The target is a putative pterin-4-alpha-carbinolamine dehydratase from Sphingomonadaceae.

Target sequence: MTALNDRELTAHLNSLPAWRHDAERKALHRRLSFATFADALAAMVRIGIEADKADHHPEWTNVYDRLDIWLTTHDVNGVTVRDIALARAIDAMFPA

Starting nanobody (VHH) binder, numbered sequentially along the chain: EVQLLESGGGEVQPGGSLRLSCAASGFTFSSYGMSWYRQAPGKQREWVSTITSGGITKYAESVKGRFTISRDNAKNTLYLQMSSLRAEDTAVYYCARGGKYIVVEDPGDVSVWGQGTLVTVKP

Co-folded model of the target and the binder:
Amino acid sequence: MTALNDRELTAHLNSLPAWRHDAERKALHRRLSFATFADALAAMVRIGIEADKADHHPEWTNVYDRLDIWLTTHDVNGVTVRDIALARAIDAMFPA
Amino acid sequence: EVQLLESGGGEVQPGGSLRLSCAASGFTFSSYGMSWYRQAPGKQREWVSTITSGGITKYAESVKGRFTISRDNAKNTLYLQMSSLRAEDTAVYYCARGGKYIVVEDPGDVSVWGQGTLVTVKP
Repeated sequence: MTALNDRELTAHLNSLPAWRHDAERKALHRRLSFATFADALAAMVRIGIEADKADHHPEWTNVYDRLDIWLTTHDVNGVTVRDIALARAIDAMFPA
Repeated sequence: EVQLLESGGGEVQPGGSLRLSCAASGFTFSSYGMSWYRQAPGKQREWVSTITSGGITKYAESVKGRFTISRDNAKNTLYLQMSSLRAEDTAVYYCARGGKYIVVEDPGDVSVWGQGTLVTVKP
């Protein structure tokens, strides 16, 4: 498993408009906002279940109705196709 | 194709009131959150208010207590009742479609915009 190079990452990000590359964290980043804290918690449960099924877990921060998600692959210190796949699953659960 | 058409803008004295409307078409209106944004001259477009499909409302701090967002799902129409208007409320106001499950606040994440309606609060 190797980190995506800049060209590969850019190509994938063209199809992931809700996500940004966070160069400092070497991760994909998306912020989700919800109507309530309960909705944010429910979203974390849904995402967590999908992440566990894929054996690939996000780094994230929740403050009230806001959820910040970073997807990265620590083994290679960068973004991989596993991060891309989880980003797509999250977008399917929470389309804009 | 999704369309959002704002109306109701105009000139008003400080302390006055206006009601903005946004007619929506081309999508299942009742399934989406809807938002208002505004852009003052020389400024970035900023979030004003959101109403979710379930009717929960959120407001930017600068308008809380003065503006009321509402929706009529039977008419596919979003509203913004503006009261106690101030000079700093002068802007082009935009209707925006939000998410089905999420609240979209960052203008960069908005997928569908209206054309805007100008609100001018006289000095």

All structures and effects described here are computed predictions, not measurements.

Trial 1 makes the change Gly98Tyr in the binder's CDR3, where the glycine only grazes target Ala96. Predicted affinity is far lower, and the starting design remains the parent sequence, on which the next change is made. The variant cannot be placed reliably on the target. There may be too little room for an aromatic ring here, or the loop may need a backbone conformation that glycine adopts more easily.

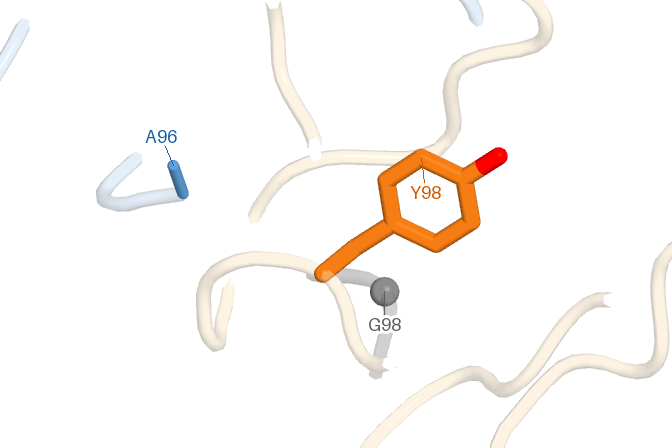
Gly98Tyr, overlaid on the parent pose near target Ala96, with the old residue in gray, the new side chain in orange and the target in blue. These views use one predicted model apiece and draw its polar contacts as dashes; the text counts only contacts that most of the models share.

Trial 2 introduces Asp109Leu, replacing a CDR3 aspartate in marginal contact with target Arg20 and Ala96. The modelled interface improves, and Leu109 enters the parent sequence. The leucine rests against Pro17 and Ala18 in a target loop. Both offer nonpolar surface, which probably suits a hydrocarbon side chain better than a carboxylate that is costly to remove from water.

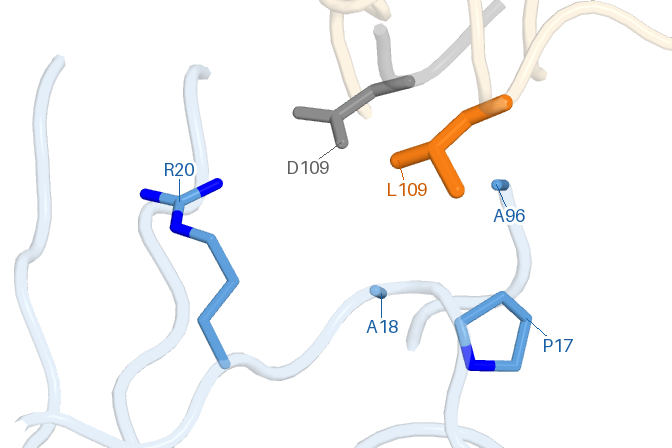
Asp109Leu with target Pro17, Ala18, Arg20 and Ala96.

In trial 3, Ile102Tyr alters a CDR3 residue that sits against a hydrophobic patch formed by target Leu32, Phe34 and Phe94. The modelled interface deteriorates sharply, so Ile102 stays. No dependable binding geometry emerges. Tyrosine is larger and flatter than isoleucine and ends in a polar hydroxyl, so it may be harder to accommodate on this patch.

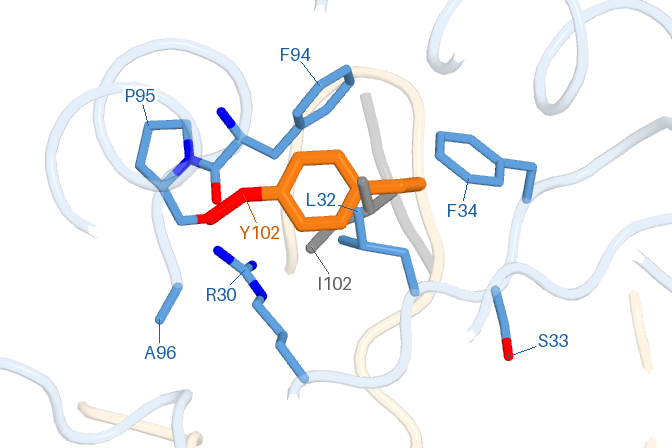
Ile102Tyr among target residues including Leu32, Phe34 and Phe94.

Trial 4 combines Ile102Tyr with Leu109Asp, altering both the isoleucine on the hydrophobic patch and the leucine on target Pro17 and Ala18. Predicted affinity is lower, and neither change is kept. Tyr102 contacts target Leu32, Phe34 and Phe94 and hydrogen bonds to Arg30, while Asp109 has no persistent partner. Elsewhere, binder Lys100 gains packing and a backbone hydrogen bond with target Pro95, and binder Val104 loses its contact with target Ala96. The new bonds apparently do not repay the lost packing. The contacts leave unclear why this pair fares less badly than Ile102Tyr alone.

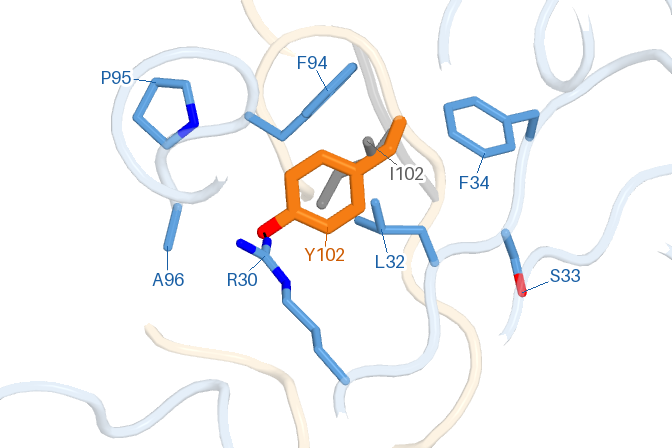
The Ile102Tyr change of trial 4, with target Arg30, Leu32, Phe34, Phe94 and Pro95.

Trial 5 moves to CDR2 with Lys58Tyr. The lysine forms a salt bridge with target Asp65, lies against Ala35 and hydrogen bonds to the backbone of Phe34 and Ala35. Predicted affinity is much lower, and the parent sequence keeps Lys58. The variant's position on the target is uncertain. A likely cause is the loss of the flexible, positively charged side chain, since tyrosine cannot form the salt bridge and has less capacity to donate hydrogen bonds.

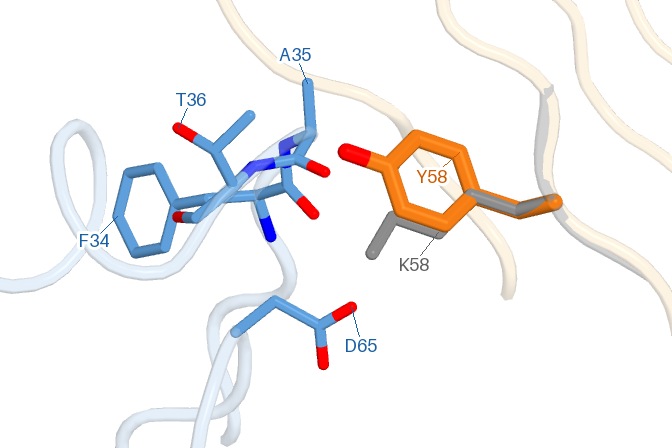
Lys58Tyr, overlaid on the parent pose, with target Phe34, Ala35, Thr36 and Asp65.

Trial 6 tests Leu109Tyr at the CDR3 position that covers target Pro17 and Ala18. The result is a large deterioration of the modelled interface, and the change is dropped. With no trustworthy pose, the reason can only be inferred: a long, rigid ring with a polar tip may fit this small nonpolar surface less well than leucine does.

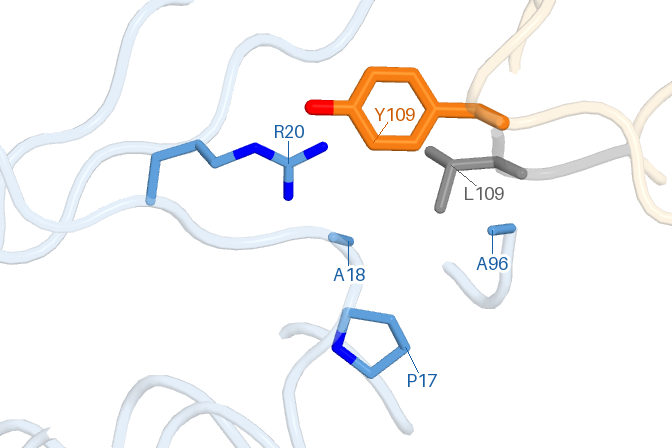
Leu109Tyr with target Pro17, Ala18, Arg20 and Ala96.

In trial 7, Ile102Val removes one carbon from the side chain that meets target Leu32, Phe34 and Phe94. Predicted affinity is essentially unchanged, and the parent sequence retains isoleucine. Valine still contacts both phenylalanines but no longer reaches Leu32. This suggests that a branched, nonpolar group against the aromatic rings matters more than the extra reach to the target strand.

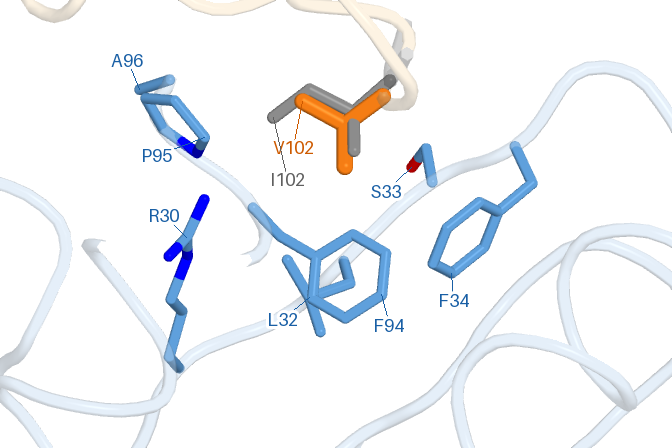
Ile102Val beside target Leu32, Phe34, Phe94 and their neighbours.

Trial 8 places a charge at the same position with Ile102Asp, again replacing the isoleucine on the hydrophobic patch. The modelled interface deteriorates severely, and the change is not kept. The prediction yields no credible arrangement of the complex. Burying a carboxylate against leucine and phenylalanine would strip it of water with little compensation, which plausibly accounts for the loss.

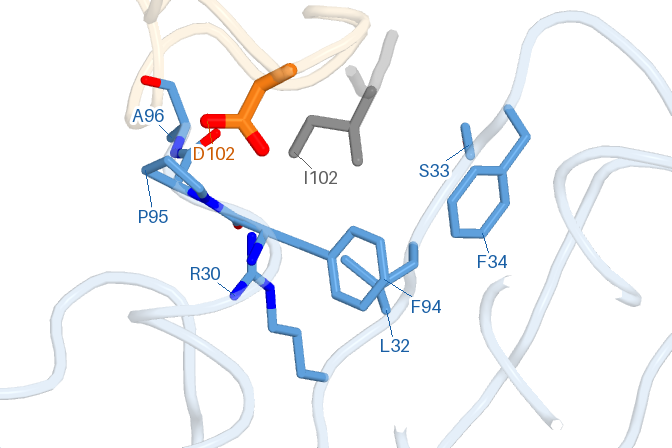
Ile102Asp, overlaid on the parent pose, with target Arg30, Leu32, Phe34 and Phe94.

Trial 9 makes the change Ile56Phe in CDR2, where the isoleucine leans on target Ala35. The modelled interface is about as good as before, and Ile56 remains. Phenylalanine preserves the Ala35 contact and also reaches target Thr36. The position seems to have room for a larger nonpolar residue, although touching more of the target brings no evident benefit.

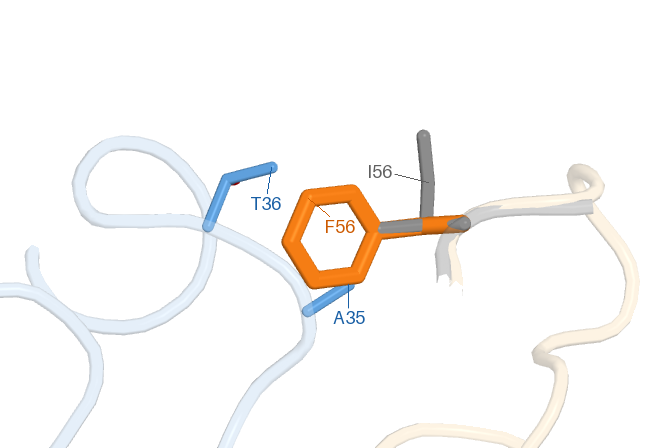
Ile56Phe with target Ala35 and Thr36.

Trial 10 pairs Val103Thr with Leu109Glu in CDR3. Val103 contacts target Ser33 and Phe34 and shares a backbone hydrogen bond with Ser33, a strand residue, while Leu109 covers target Pro17 and Ala18. Predicted affinity is far lower, and both changes are discarded. The variant has no well-defined docking position. Each change puts a polar group where a hydrocarbon was packed, so either could be responsible, and their effects cannot be separated.

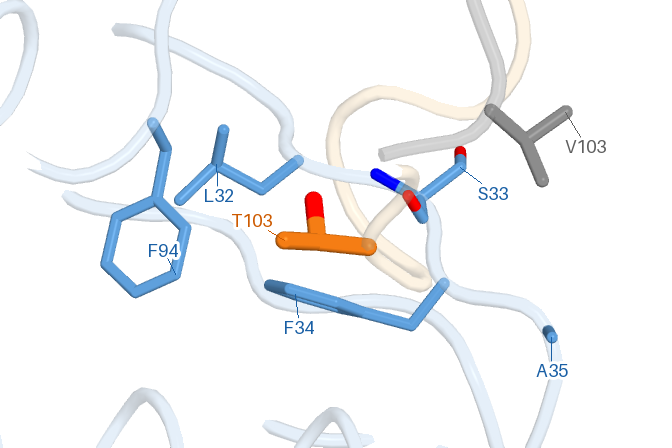
Val103Thr, overlaid on the parent pose, with target Ser33, Phe34 and nearby residues.

Trial 11 combines Ile102Thr, on the hydrophobic patch, with Val104Ile, at a CDR3 residue that contacts target Ala96. The modelled interface deteriorates, leaving the parent sequence as it is. Thr102 touches target Phe34 and Phe94 but not Leu32, Ile104 keeps the Ala96 contact, and binder Leu109 loses target Pro17. Because the similarly shaped valine is tolerated at position 102, threonine's hydroxyl is a reasonable suspect, but the larger residue at 104 could also shift the loop.

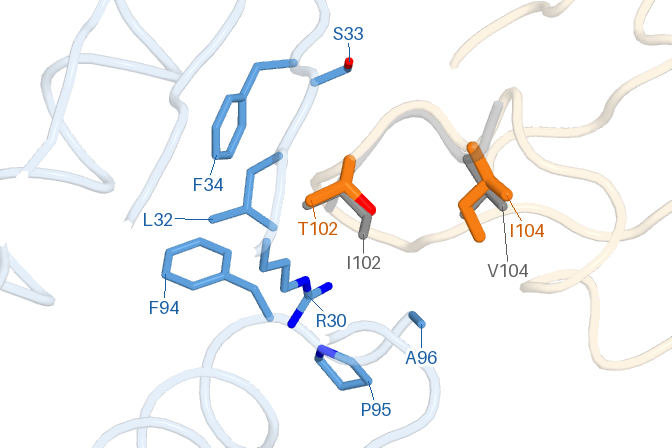
Ile102Thr and Val104Ile with target Leu32, Phe34, Phe94 and Ala96.

In trial 12, Glu105Lys reverses the charge of a CDR3 residue that only brushes target Ser33. Predicted affinity is much lower, so Glu105 is retained. The binder cannot be positioned with confidence, and the glutamate's faint contact does not explain so large an effect. Longer-range repulsion from target Arg20 and Arg30 is one possibility, and an altered loop shape is another.

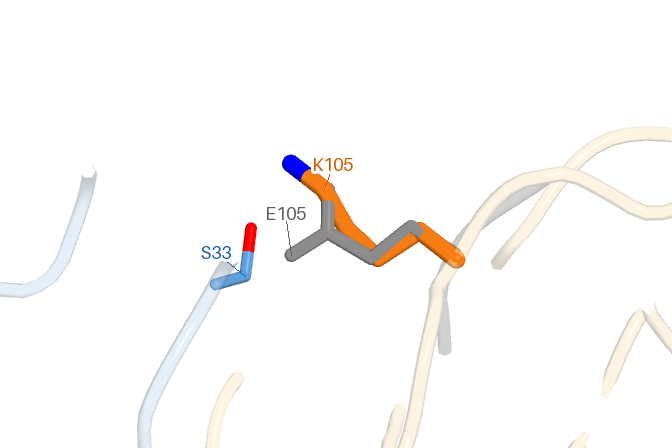
Glu105Lys, overlaid on the parent pose, with target Ser33.

Trial 13 joins Leu109Asp to Ser111Tyr. The leucine lies on target Pro17 and Ala18, whereas the serine, also in CDR3, has no consistent contact with the target. The modelled interface deteriorates greatly, and neither change is carried forward. No reliable complex is predicted. Returning to aspartate presumably gives up the gain of trial 2, and any further cost of Tyr111 is not isolated.

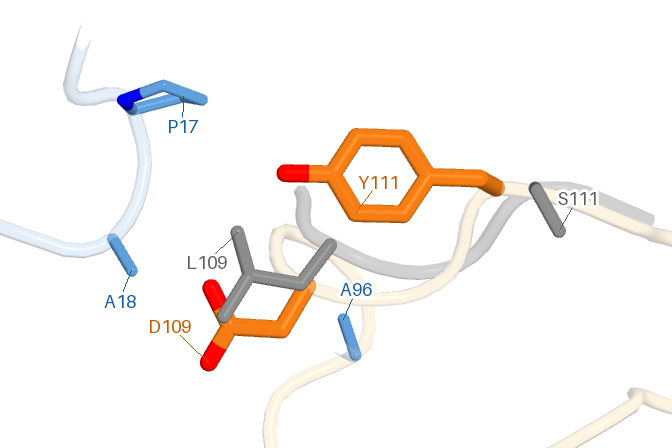
Leu109Asp and Ser111Tyr with target Pro17, Ala18 and Ala96.

Trial 14 introduces Tyr101Ser at a CDR3 position in glancing contact with target Phe34, Met93, Phe94 and Pro95. Predicted affinity is higher, and Ser101 becomes part of the parent sequence. Serine makes only faint contact with Phe34, Met93 and Phe94, so no new interaction explains the gain. Removing a bulky ring that contributes little packing may let the neighbouring binder residues settle more favorably.

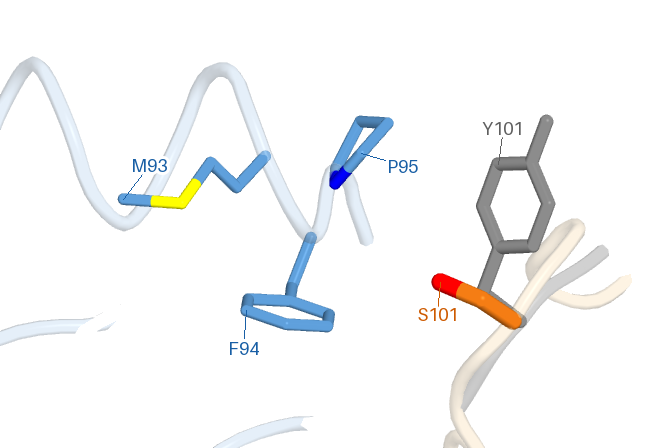
Tyr101Ser with target Met93, Phe94 and Pro95.

Trial 15 tests Leu109Met in this new parent sequence, where the leucine contacts target Pro17, Ala18 and Ala96. With methionine, predicted affinity is lower, and Leu109 stays. Only the Ala18 contact survives. Hydrophobicity alone therefore seems insufficient here, and the forked end of leucine probably covers the surface better than an unbranched, more flexible chain.

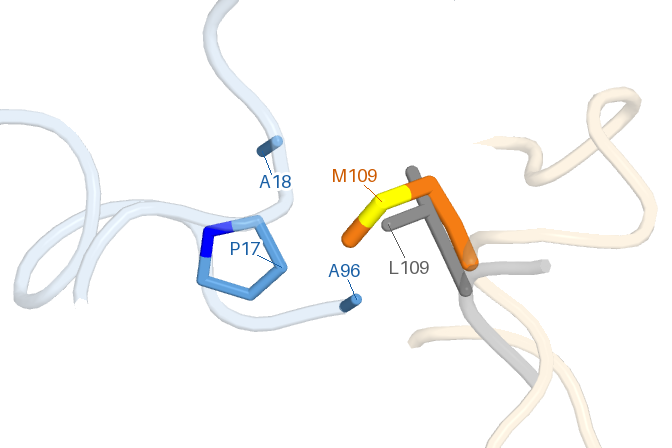
Leu109Met with target Pro17, Ala18 and Ala96.

Trial 16 repeats Ile102Tyr, now next to Ser101, with the isoleucine still seated on target Leu32, Phe34 and Phe94. Once more the modelled interface deteriorates sharply, and the change is rejected. The binding mode is again unresolved. A smaller neighbour does not rescue the tyrosine, which suggests that the difficulty lies in its own fit to the patch.

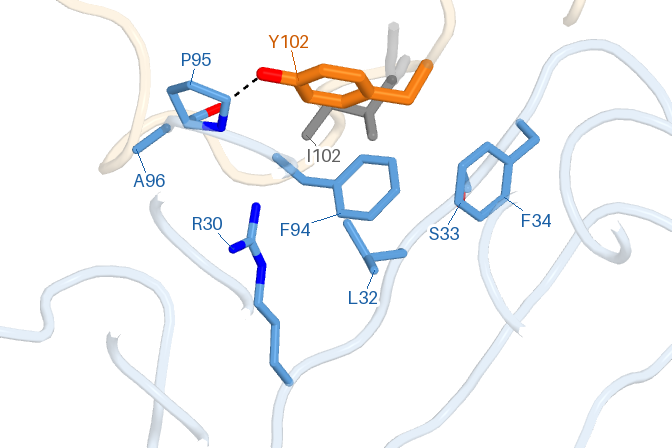
Ile102Tyr in trial 16, with target residues including Leu32, Phe34 and Phe94.

Trial 17 adds a carbon at each of two CDR3 positions through Gly99Ala and Val103Ile. Gly99 lightly touches target Pro95 and Ala96, while Val103 lies against target Ser33 and Phe34 and hydrogen bonds to the Ser33 backbone. The modelled interface improves, and both changes join the parent sequence. Ala99 now packs against Ala96, and Ile103 keeps the valine's contacts, including the backbone bond. Alanine may fill a small gap or stiffen the loop, and isoleucine may pack more fully, but neither can be credited alone.

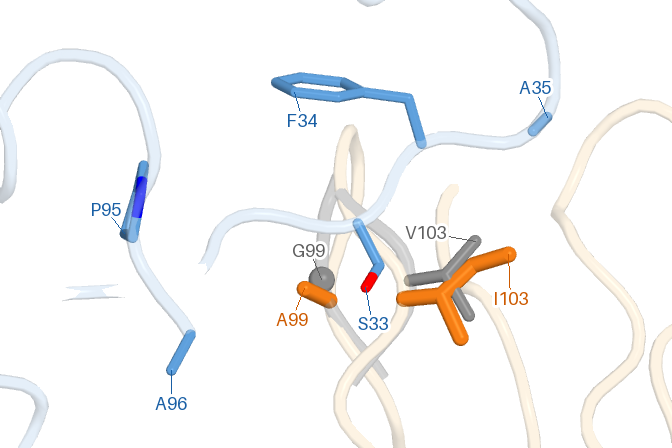
Gly99Ala and Val103Ile with target Ser33, Phe34, Ala35, Pro95 and Ala96.

In trial 18, Leu109Ala shortens the side chain resting on target Pro17 and Ala18 to a methyl group. Predicted affinity is far lower, and the leucine is kept. Alanine loses both contacts and merely skims target Ala96. Since it adds neither charge nor bulk, the result supports the view that leucine's packing is itself valuable.

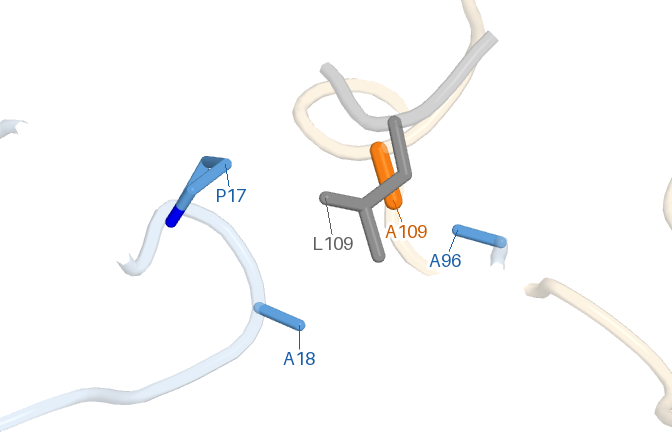
Leu109Ala with target Pro17, Ala18 and Ala96.

Trial 19 makes the change Ala99Met, lengthening the side chain that abuts target Ala96. A large deterioration of the modelled interface follows, and Ala99 remains. The variant finds no convincing placement. The space between CDR3 and the target's C-terminal residues probably accepts a methyl group but not a chain as long as methionine's.

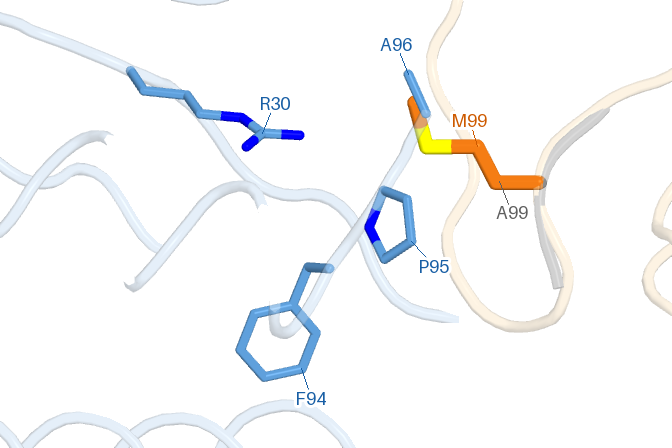
Ala99Met, overlaid on the parent pose, with target Arg30, Phe94, Pro95 and Ala96.

The best design overall is that of trial 17, which carries Gly99Ala, Tyr101Ser, Val103Ile and Asp109Leu. Its predicted affinity is far higher than that of the starting design, and its interface is modelled with confidence.

Final sequence: EVQLLESGGGEVQPGGSLRLSCAASGFTFSSYGMSWYRQAPGKQREWVSTITSGGITKYAESVKGRFTISRDNAKNTLYLQMSSLRAEDTAVYYCARGAKSIIVEDPGLVSVWGQGTLVTVKP

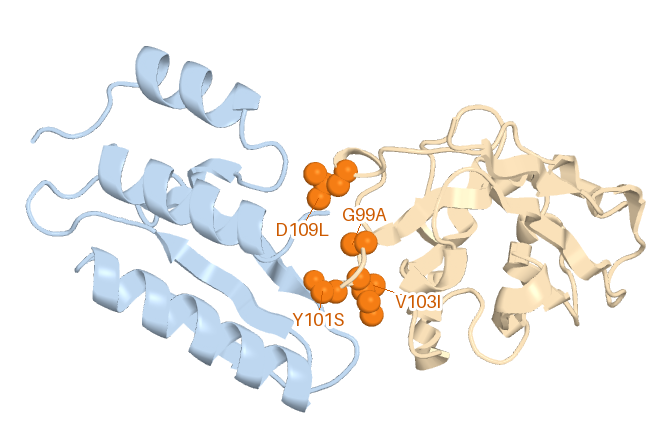
The final complex, with the target in pale blue, the binder in pale orange and the side chains that differ from the start as orange spheres.

Against this target, the predictions favor a CDR3 that presents branched aliphatic side chains of closely matched size. Binder position 102 needs isoleucine or valine against target Phe34 and Phe94, and position 109 does best with leucine on target Pro17 and Ala18. Ile103 lies on target Ser33 and Phe34 and holds a backbone hydrogen bond to the strand, while Ala99 and Val104 meet target Ala96. At position 101, serine is preferred to tyrosine. In CDR2, position 56 accepts isoleucine or phenylalanine against target Ala35. Salt bridges complement this packing, from binder Lys58 to target Asp65 and from binder Asp106 to target Arg20, although no trial tests the latter.

The predictions disfavor tyrosine or aspartate at 102, and smaller, unbranched, aromatic or acidic replacements for Leu109. They also argue against bulky residues at 98 and 99, the exchange of Lys58 for tyrosine, and charge reversal at Glu105, even though that residue makes little direct contact with the target.